# Side-chain recognition between a minibinder and a SpoVG family protein

The target, a SpoVG family protein: MKDILSEVQITPIKARDGLVGFASFVYNDSFYFGSIGIYTRPQGGYRLTYPTRKGPSGNFNIFHPINRNIAEKIEKVIISKFENVTKMYARHSSFNTK

The starting minibinder, 64 residues long: QDELFALPPGFLIINGKSSKVRRKLRKFMKKERELNLKWAEDGTITPEEKFEDYDEAFEEVMNS

The predicted pose of the binder on its target:
Amino acid sequence: MKDILSEVQITPIKARDGLVGFASFVYNDSFYFGSIGIYTRPQGGYRLTYPTRKGPSGNFNIFHPINRNIAEKIEKVIISKFENVTKMYARHSSFNTK
Amino acid sequence: QDELFALPPGFLIINGKSSKVRRKLRKFMKKERELNLKWAEDGTITPEEKFEDYDEAFEEVMNS
Repeated sequence: MKDILSEVQITPIKARDGLVGFASFVYNDSFYFGSIGIYTRPQGGYRLTYPTRKGPSGNFNIFHPINRNIAEKIEKVIISKFENVTKMYARHSSFNTK
Repeated sequence: QDELFALPPGFLIINGKSSKVRRKLRKFMKKERELNLKWAEDGTITPEEKFEDYDEAFEEVMNS
């Protein structure tokens, strides 16, 4: 069974204004999406932010999913991997780079 | 053909069935990771500077 996402990469960072990391992945062996932000939610948990560009009528996403099922799949995969990575570092406190 | 096309920063169209393309992509991903860390550290980076960094990184991979 072939996964639709591949080359998933998580880059944790020192928290900055809610930003805690970046993600990238290949979709359907054809599309690479990178520099996706991972932000904390005020209520806990995380959300993804897709890259934007300033245009004539305001900010535009350079790319983002429009299908709800695909968007949820991407979010689950990335956030699960991010939490696994950061949970390990938080246990050791050695990842704290203040 | 060997298809790795640059579009707006953060998005590439690839022939992911090609091992050559996957290898180049991984080189680009390594450079992009470095850029992400740089941008996160330097809060004064403008969108134009990010695009320039992307273009430079992509050209380095394509010329390697």

The site lies mostly on the target's β-strands. The binder's second strand pairs with the target segment around S30 and Y32, while its first helix lies across target E7, Q9, T11, F22, Y32 and S35. Target R53, K54 and I62 lie nearby.

All structures and binding changes here come from a computational assessment of predicted interfaces, not from measurement. Each candidate is made from, and compared with, the best design so far, called the reference.

## 1. P47E

P47, in the binder's second helix, has no lasting contact with the target. With P47E in place, predicted binding is about the same, and the starting design remains the reference.

The glutamate rests against target R53 and hydrogen-bonds to the K54 backbone. Binder G16 and R22 lose contacts, which may offset the gain.

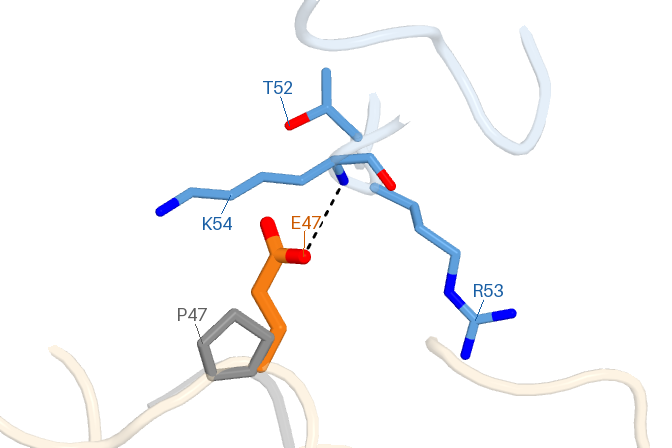
P47E beside target R53 and K54, with the old side chain gray, the new one orange and target residues blue. Dashes in these pictures mark polar contacts in a single prediction; the text goes by what most predictions agree on, which may be fewer bonds.

## 2. M29R

M29, in the binder's first helix, touches target E7, Q9 and Y32. M29R appears beneficial to predicted binding, and this candidate becomes the reference.

Arginine still lies against target Q9 and Y32, and adds a salt bridge to E7 and hydrogen bonds to S24 and the E7 backbone. Its long stem probably stands in for methionine while its charged tip satisfies the polar surroundings.

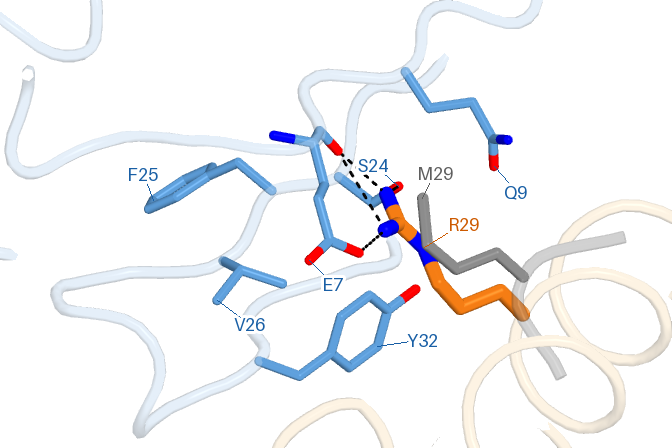
M29R among target E7, Q9, S24 and Y32.

## 3. L25D

Binder L25, a helical turn earlier, leans on target Y32. Swapped into the reference, L25D severely impairs modelled binding and is dropped.

No reliable bound arrangement emerges. A plausible cause is the cost of burying a short, charged group where leucine covered an aromatic ring.

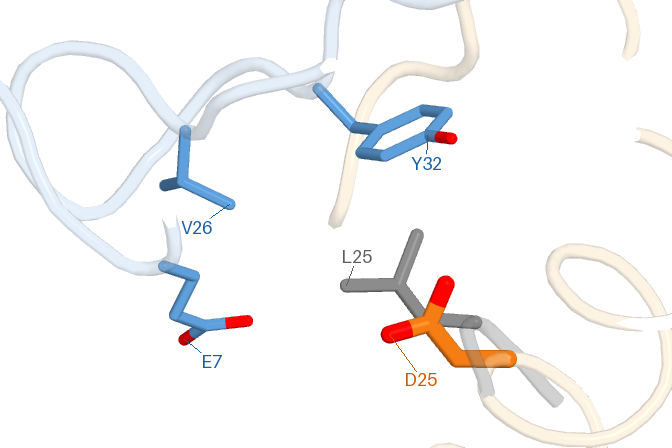
L25D near target E7, V26 and Y32.

## 4. P8A+E34K

P8, in the binder's first strand, touches target I62, while E34, in its first helix, has no steady partner on the target. With P8A+E34K in place, predicted binding is stronger, and both are carried forward.

Alanine only grazes target I62, and lysine makes no lasting contact. Elsewhere, binder I14 reaches target Y32, and binder E32 bonds to the target S35 backbone. The local contacts do not explain the gain, and neither substitution can be credited alone.

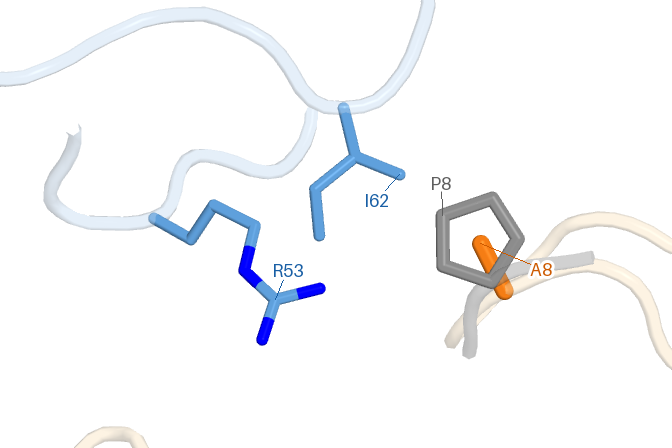
P8A near target R53 and I62.

## 5. R29H

Binder R29 links target E7, Q9, S24 and Y32. R29H appears detrimental to predicted binding, so arginine stays.

Histidine hydrogen-bonds to target Q9 and S24 but loses E7 and Y32. Shorter and mostly uncharged, it seems unable to replace arginine's reach and salt bridge.

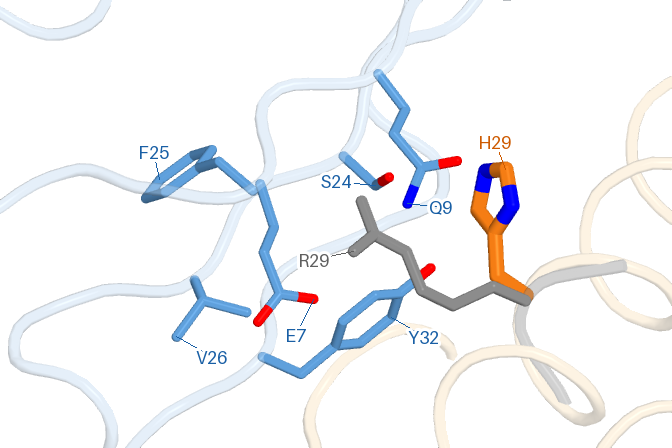
R29H among target E7, Q9, S24 and Y32.

## 6. L12M+R29S

Binder L12 pairs its backbone with target Y32 and packs against it, while binder R29 spans target E7, Q9, S24 and Y32. Introduced into the reference, L12M+R29S impairs computed binding, and neither is kept.

Methionine preserves leucine's contacts. Serine touches and hydrogen-bonds to target Y32 but gives up the other partners. That loss is the likelier cause, though the substitutions are not tested separately.

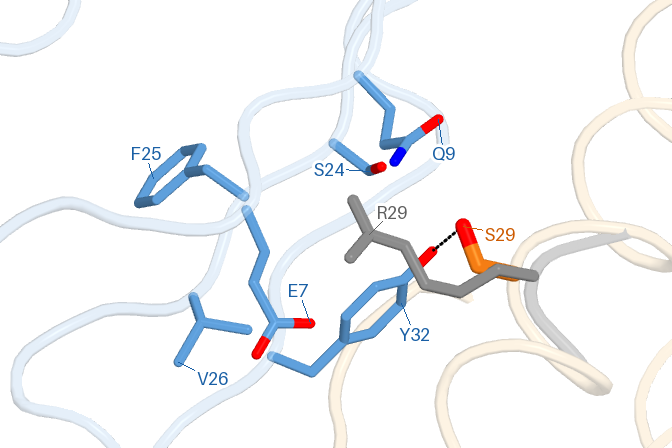
R29S among target E7, Q9, S24 and Y32.

## 7. P47E

Binder P47 still lacks a steady target contact in a reference that now carries P8A+M29R+E34K. With P47E in place, predicted binding is stronger, and the substitution joins the reference.

Glutamate lies against target R53 and K54 and hydrogen-bonds to the K54 backbone. An acid plausibly suits this basic patch, although no salt bridge appears. Unlike in candidate 1, no contacts are lost elsewhere, which may explain the different outcome.

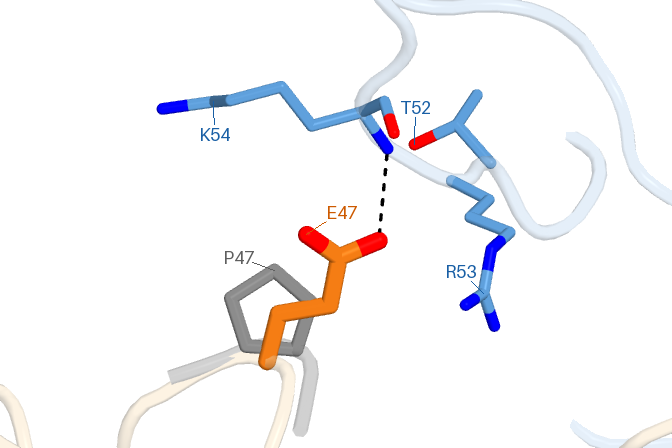
P47E beside target T52, R53 and K54.

## 8. L37E

L37, in the binder's first helix, touches target T11. L37E appears inconsequential for predicted binding, and leucine stays.

Glutamate keeps the same contact, suggesting that this position does not require a hydrophobic tip.

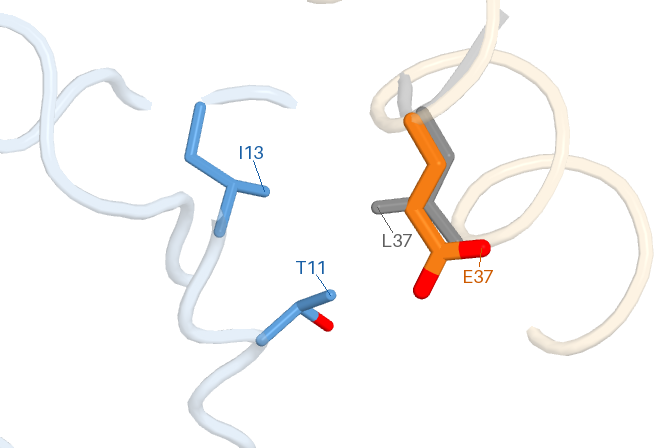
L37E near target T11 and I13.

## 9. R33K

R33, also in the binder's first helix, hydrogen-bonds to target Q9. Swapped into the reference, R33K leaves modelled binding essentially unchanged and is not adopted.

Lysine exchanges that bond for packing against target T11, apparently an even trade between flexible, positive side chains.

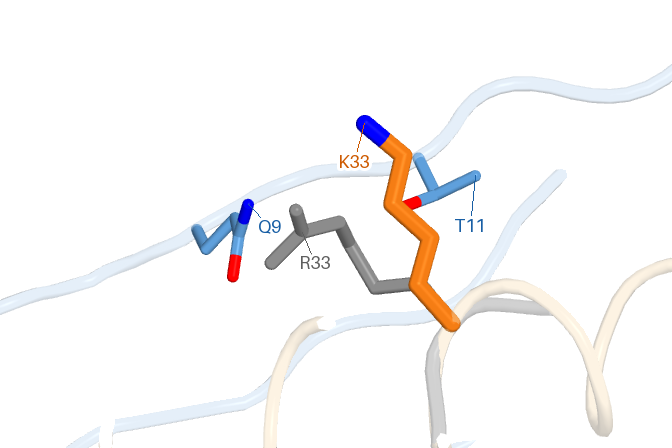
R33K beside target Q9 and T11.

## 10. R29M

This substitution restores the binder's original methionine where arginine engages target E7, Q9, S24 and Y32. With R29M in place, predicted binding is far weaker, and the reference stands.

Methionine retains only target Q9 and Y32. The binder shifts, losing the backbone bond from its G10 to target G34, while its N-terminal region meets target Y27, I66 and N67. Arginine's polar bonds may therefore help position the whole binder.

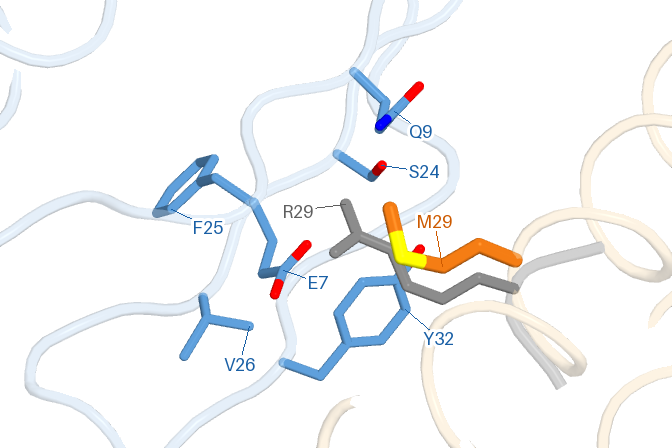
R29M among target E7, Q9, S24 and Y32.

## 11. N36M

N36, in the binder's first helix, sits against target F22 and S35 and hydrogen-bonds to the serine. N36M appears detrimental to computed binding and is set aside.

Methionine touches both residues without making the hydrogen bond, and some packing elsewhere lapses. The target hydroxyl seems to favor a polar partner.

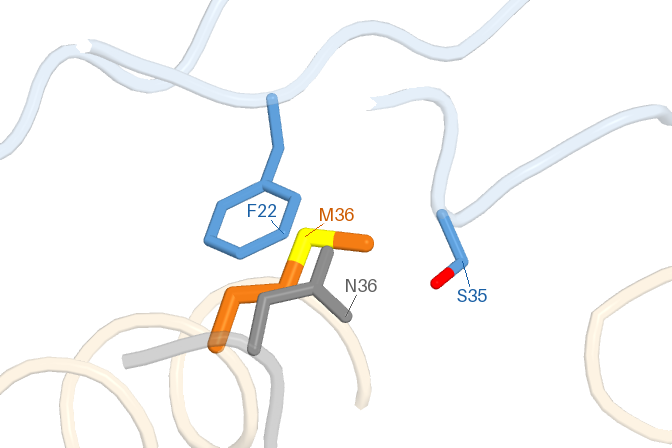
N36M beside target F22 and S35.

## 12. I13K

I13, in the binder's pairing strand, rests on target F31. Placed in the reference, I13K greatly impairs predicted binding, so isoleucine stays.

Lysine still reaches target F31, but the binder moves and loses backbone bonds to target Y32 and G34. A β-branched hydrophobic residue probably supports both the strand and its aromatic contact better than a flexible, charged one.

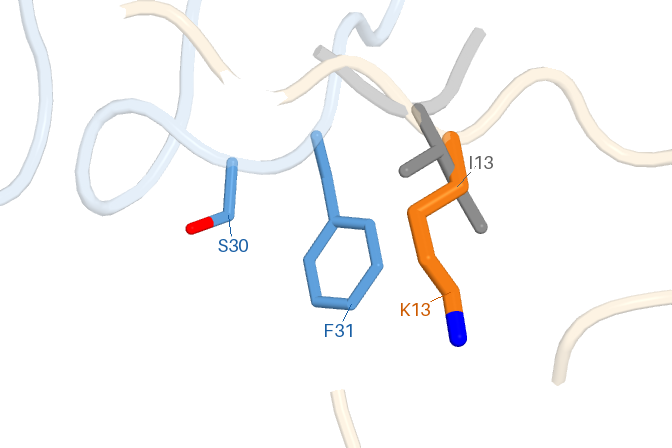
I13K beside target S30 and F31.

## 13. R29I

Binder R29 bonds to target E7 and S24 while lying along Q9 and Y32. With R29I in place, modelled binding is far weaker, and arginine is retained.

Isoleucine touches only target Y32. Its short, branched hydrocarbon can make none of arginine's side-chain bonds, which likely accounts for much of the loss.

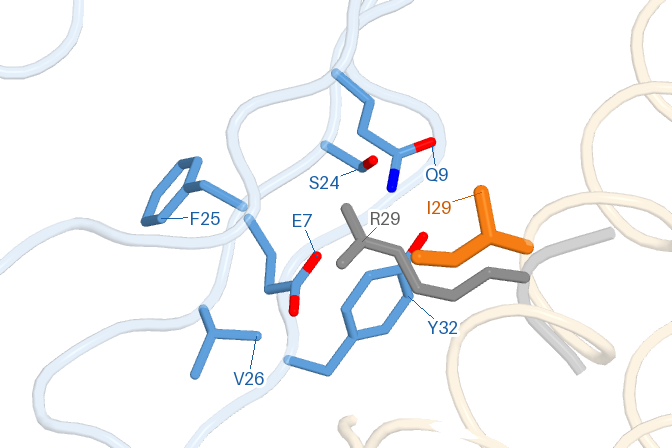
R29I among target E7, Q9, S24 and Y32.

## 14. R33Y

Binder R33 offers a hydrogen bond to target Q9. R33Y appears detrimental to predicted binding and is dropped.

Tyrosine settles against target T11, as lysine did, but binder R29, N36 and E47 each lose some packing. Since lysine is tolerated without the bond to target Q9, the rigid ring or the missing positive charge is the likelier problem.

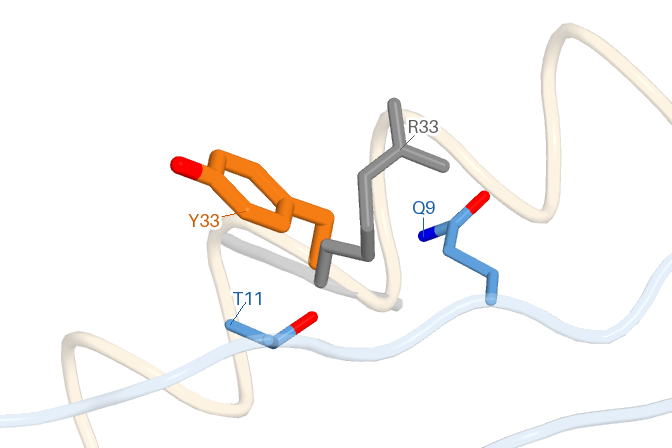
R33Y beside target Q9 and T11.

## 15. F11I+F51E

F11, in the binder's pairing strand, nestles among target F31, F33 and F63. F51, in its second helix, touches target R53 and I62. Swapped into the reference, F11I+F51E does not appreciably alter predicted binding, and neither is kept.

Isoleucine retains target F33 and F63, and glutamate forms a salt bridge with target R53, while binder E47 loses target K54. Gains and losses may cancel, but the separate effects are unknown.

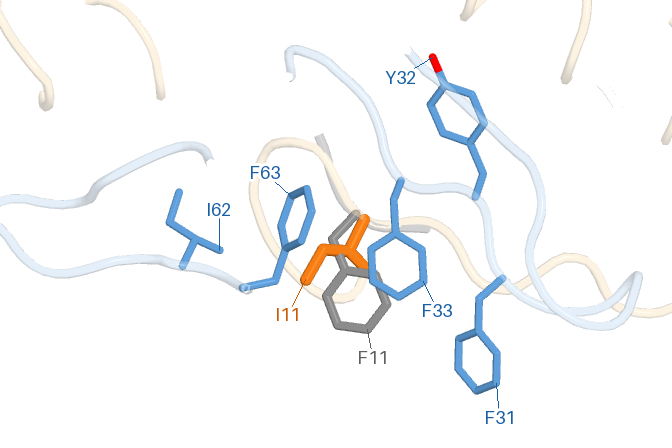
F11I among target F31, F33 and F63.

## 16. R29Y

Binder R29 pairs its charge with target E7 and also contacts Q9, S24 and Y32. With R29Y in place, computed binding is far weaker, and the reference is unchanged.

The binder cannot be placed with any certainty, so there are no contacts to interpret. A broad, neutral ring may fit poorly in a space suited to a slender cation.

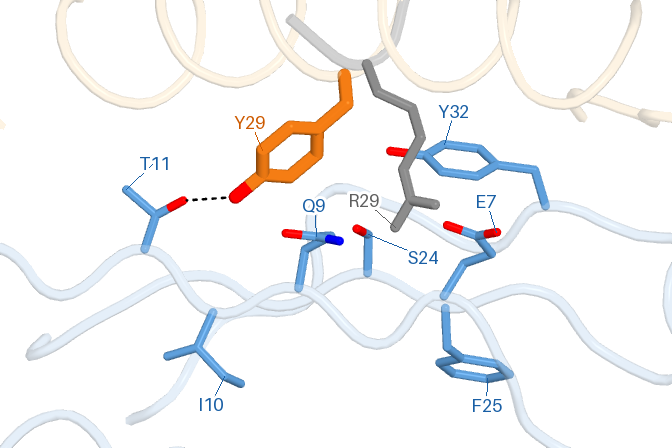
R29Y among target E7, Q9, S24 and Y32.

## 17. F11Y+I14M

Binder F11 contacts target F31, F33 and F63. Binder I14 touches target V26, S30 and Y32 and pairs with the S30 backbone. F11Y+I14M appears strongly detrimental to predicted binding, and both are discarded.

The binder is displaced: tyrosine now meets target I62, methionine meets target F31, and backbone bonds to target S30, Y32 and G34 disappear. The added hydroxyl, the lost β-branching or both could upset the strand pairing.

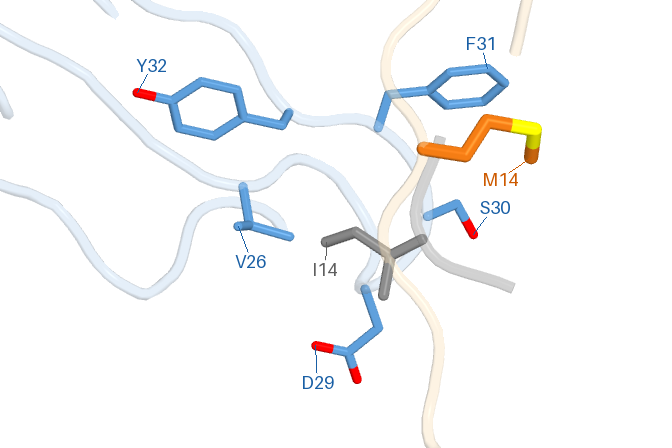
I14M near target V26, S30, F31 and Y32.

## 18. E32Y

E32, in the binder's first helix, hydrogen-bonds to target Y32 and S35, including the serine backbone, and lies against G34. Introduced into the reference, E32Y severely impairs modelled binding, so glutamate stays.

No dependable complex is predicted. Tyrosine probably cannot reproduce the carboxylate's hydrogen bonds and may crowd the target backbone.

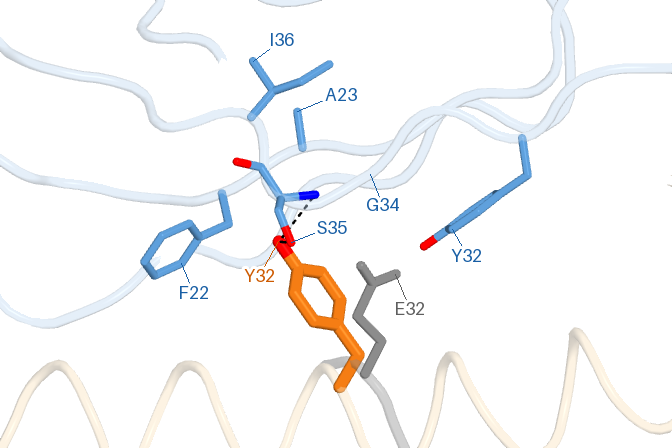
Binder E32Y near target F22, Y32, G34 and S35.

## The resulting design and the target's preferences

The best design is candidate 7, carrying P8A+M29R+E34K+P47E. It is predicted to bind far better than the start, and its interface is modelled with confidence.

Its sequence: QDELFALAPGFLIINGKSSKVRRKLRKFRKKERKLNLKWAEDGTITEEEKFEDYDEAFEEVMNS

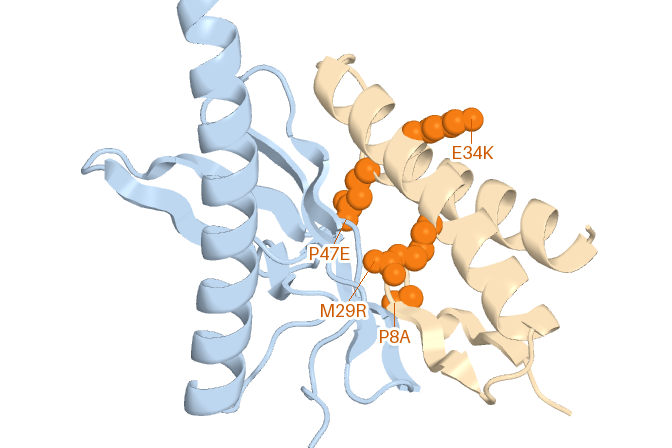
The final complex, with the target pale blue, the binder pale orange and side chains that differ from the start as orange spheres.

The predictions favor a binder strand that pairs with target S30, Y32 and G34 and carries hydrophobic side chains at binder positions 11 to 14. Beside it, they favor a helix with leucine at 25 to cover target Y32, arginine at 29 to join target E7 and S24, glutamate at 32 to bond with target Y32 and S35, and asparagine at 36 for target S35. Glutamate at binder position 47, facing target R53 and K54, helps in the presence of the other retained substitutions.

There is some latitude in the binder: position 33 accepts lysine, 37 accepts glutamate, and F11I+F51E is tolerated as a pair. The predictions argue against aspartate at 25, lysine at 13, tyrosine at 32 or 33, methionine at 36 and the F11Y+I14M pair. Most consistently, they disfavor every tested replacement for binder R29, where length, positive charge and hydrogen bonding appear to work together.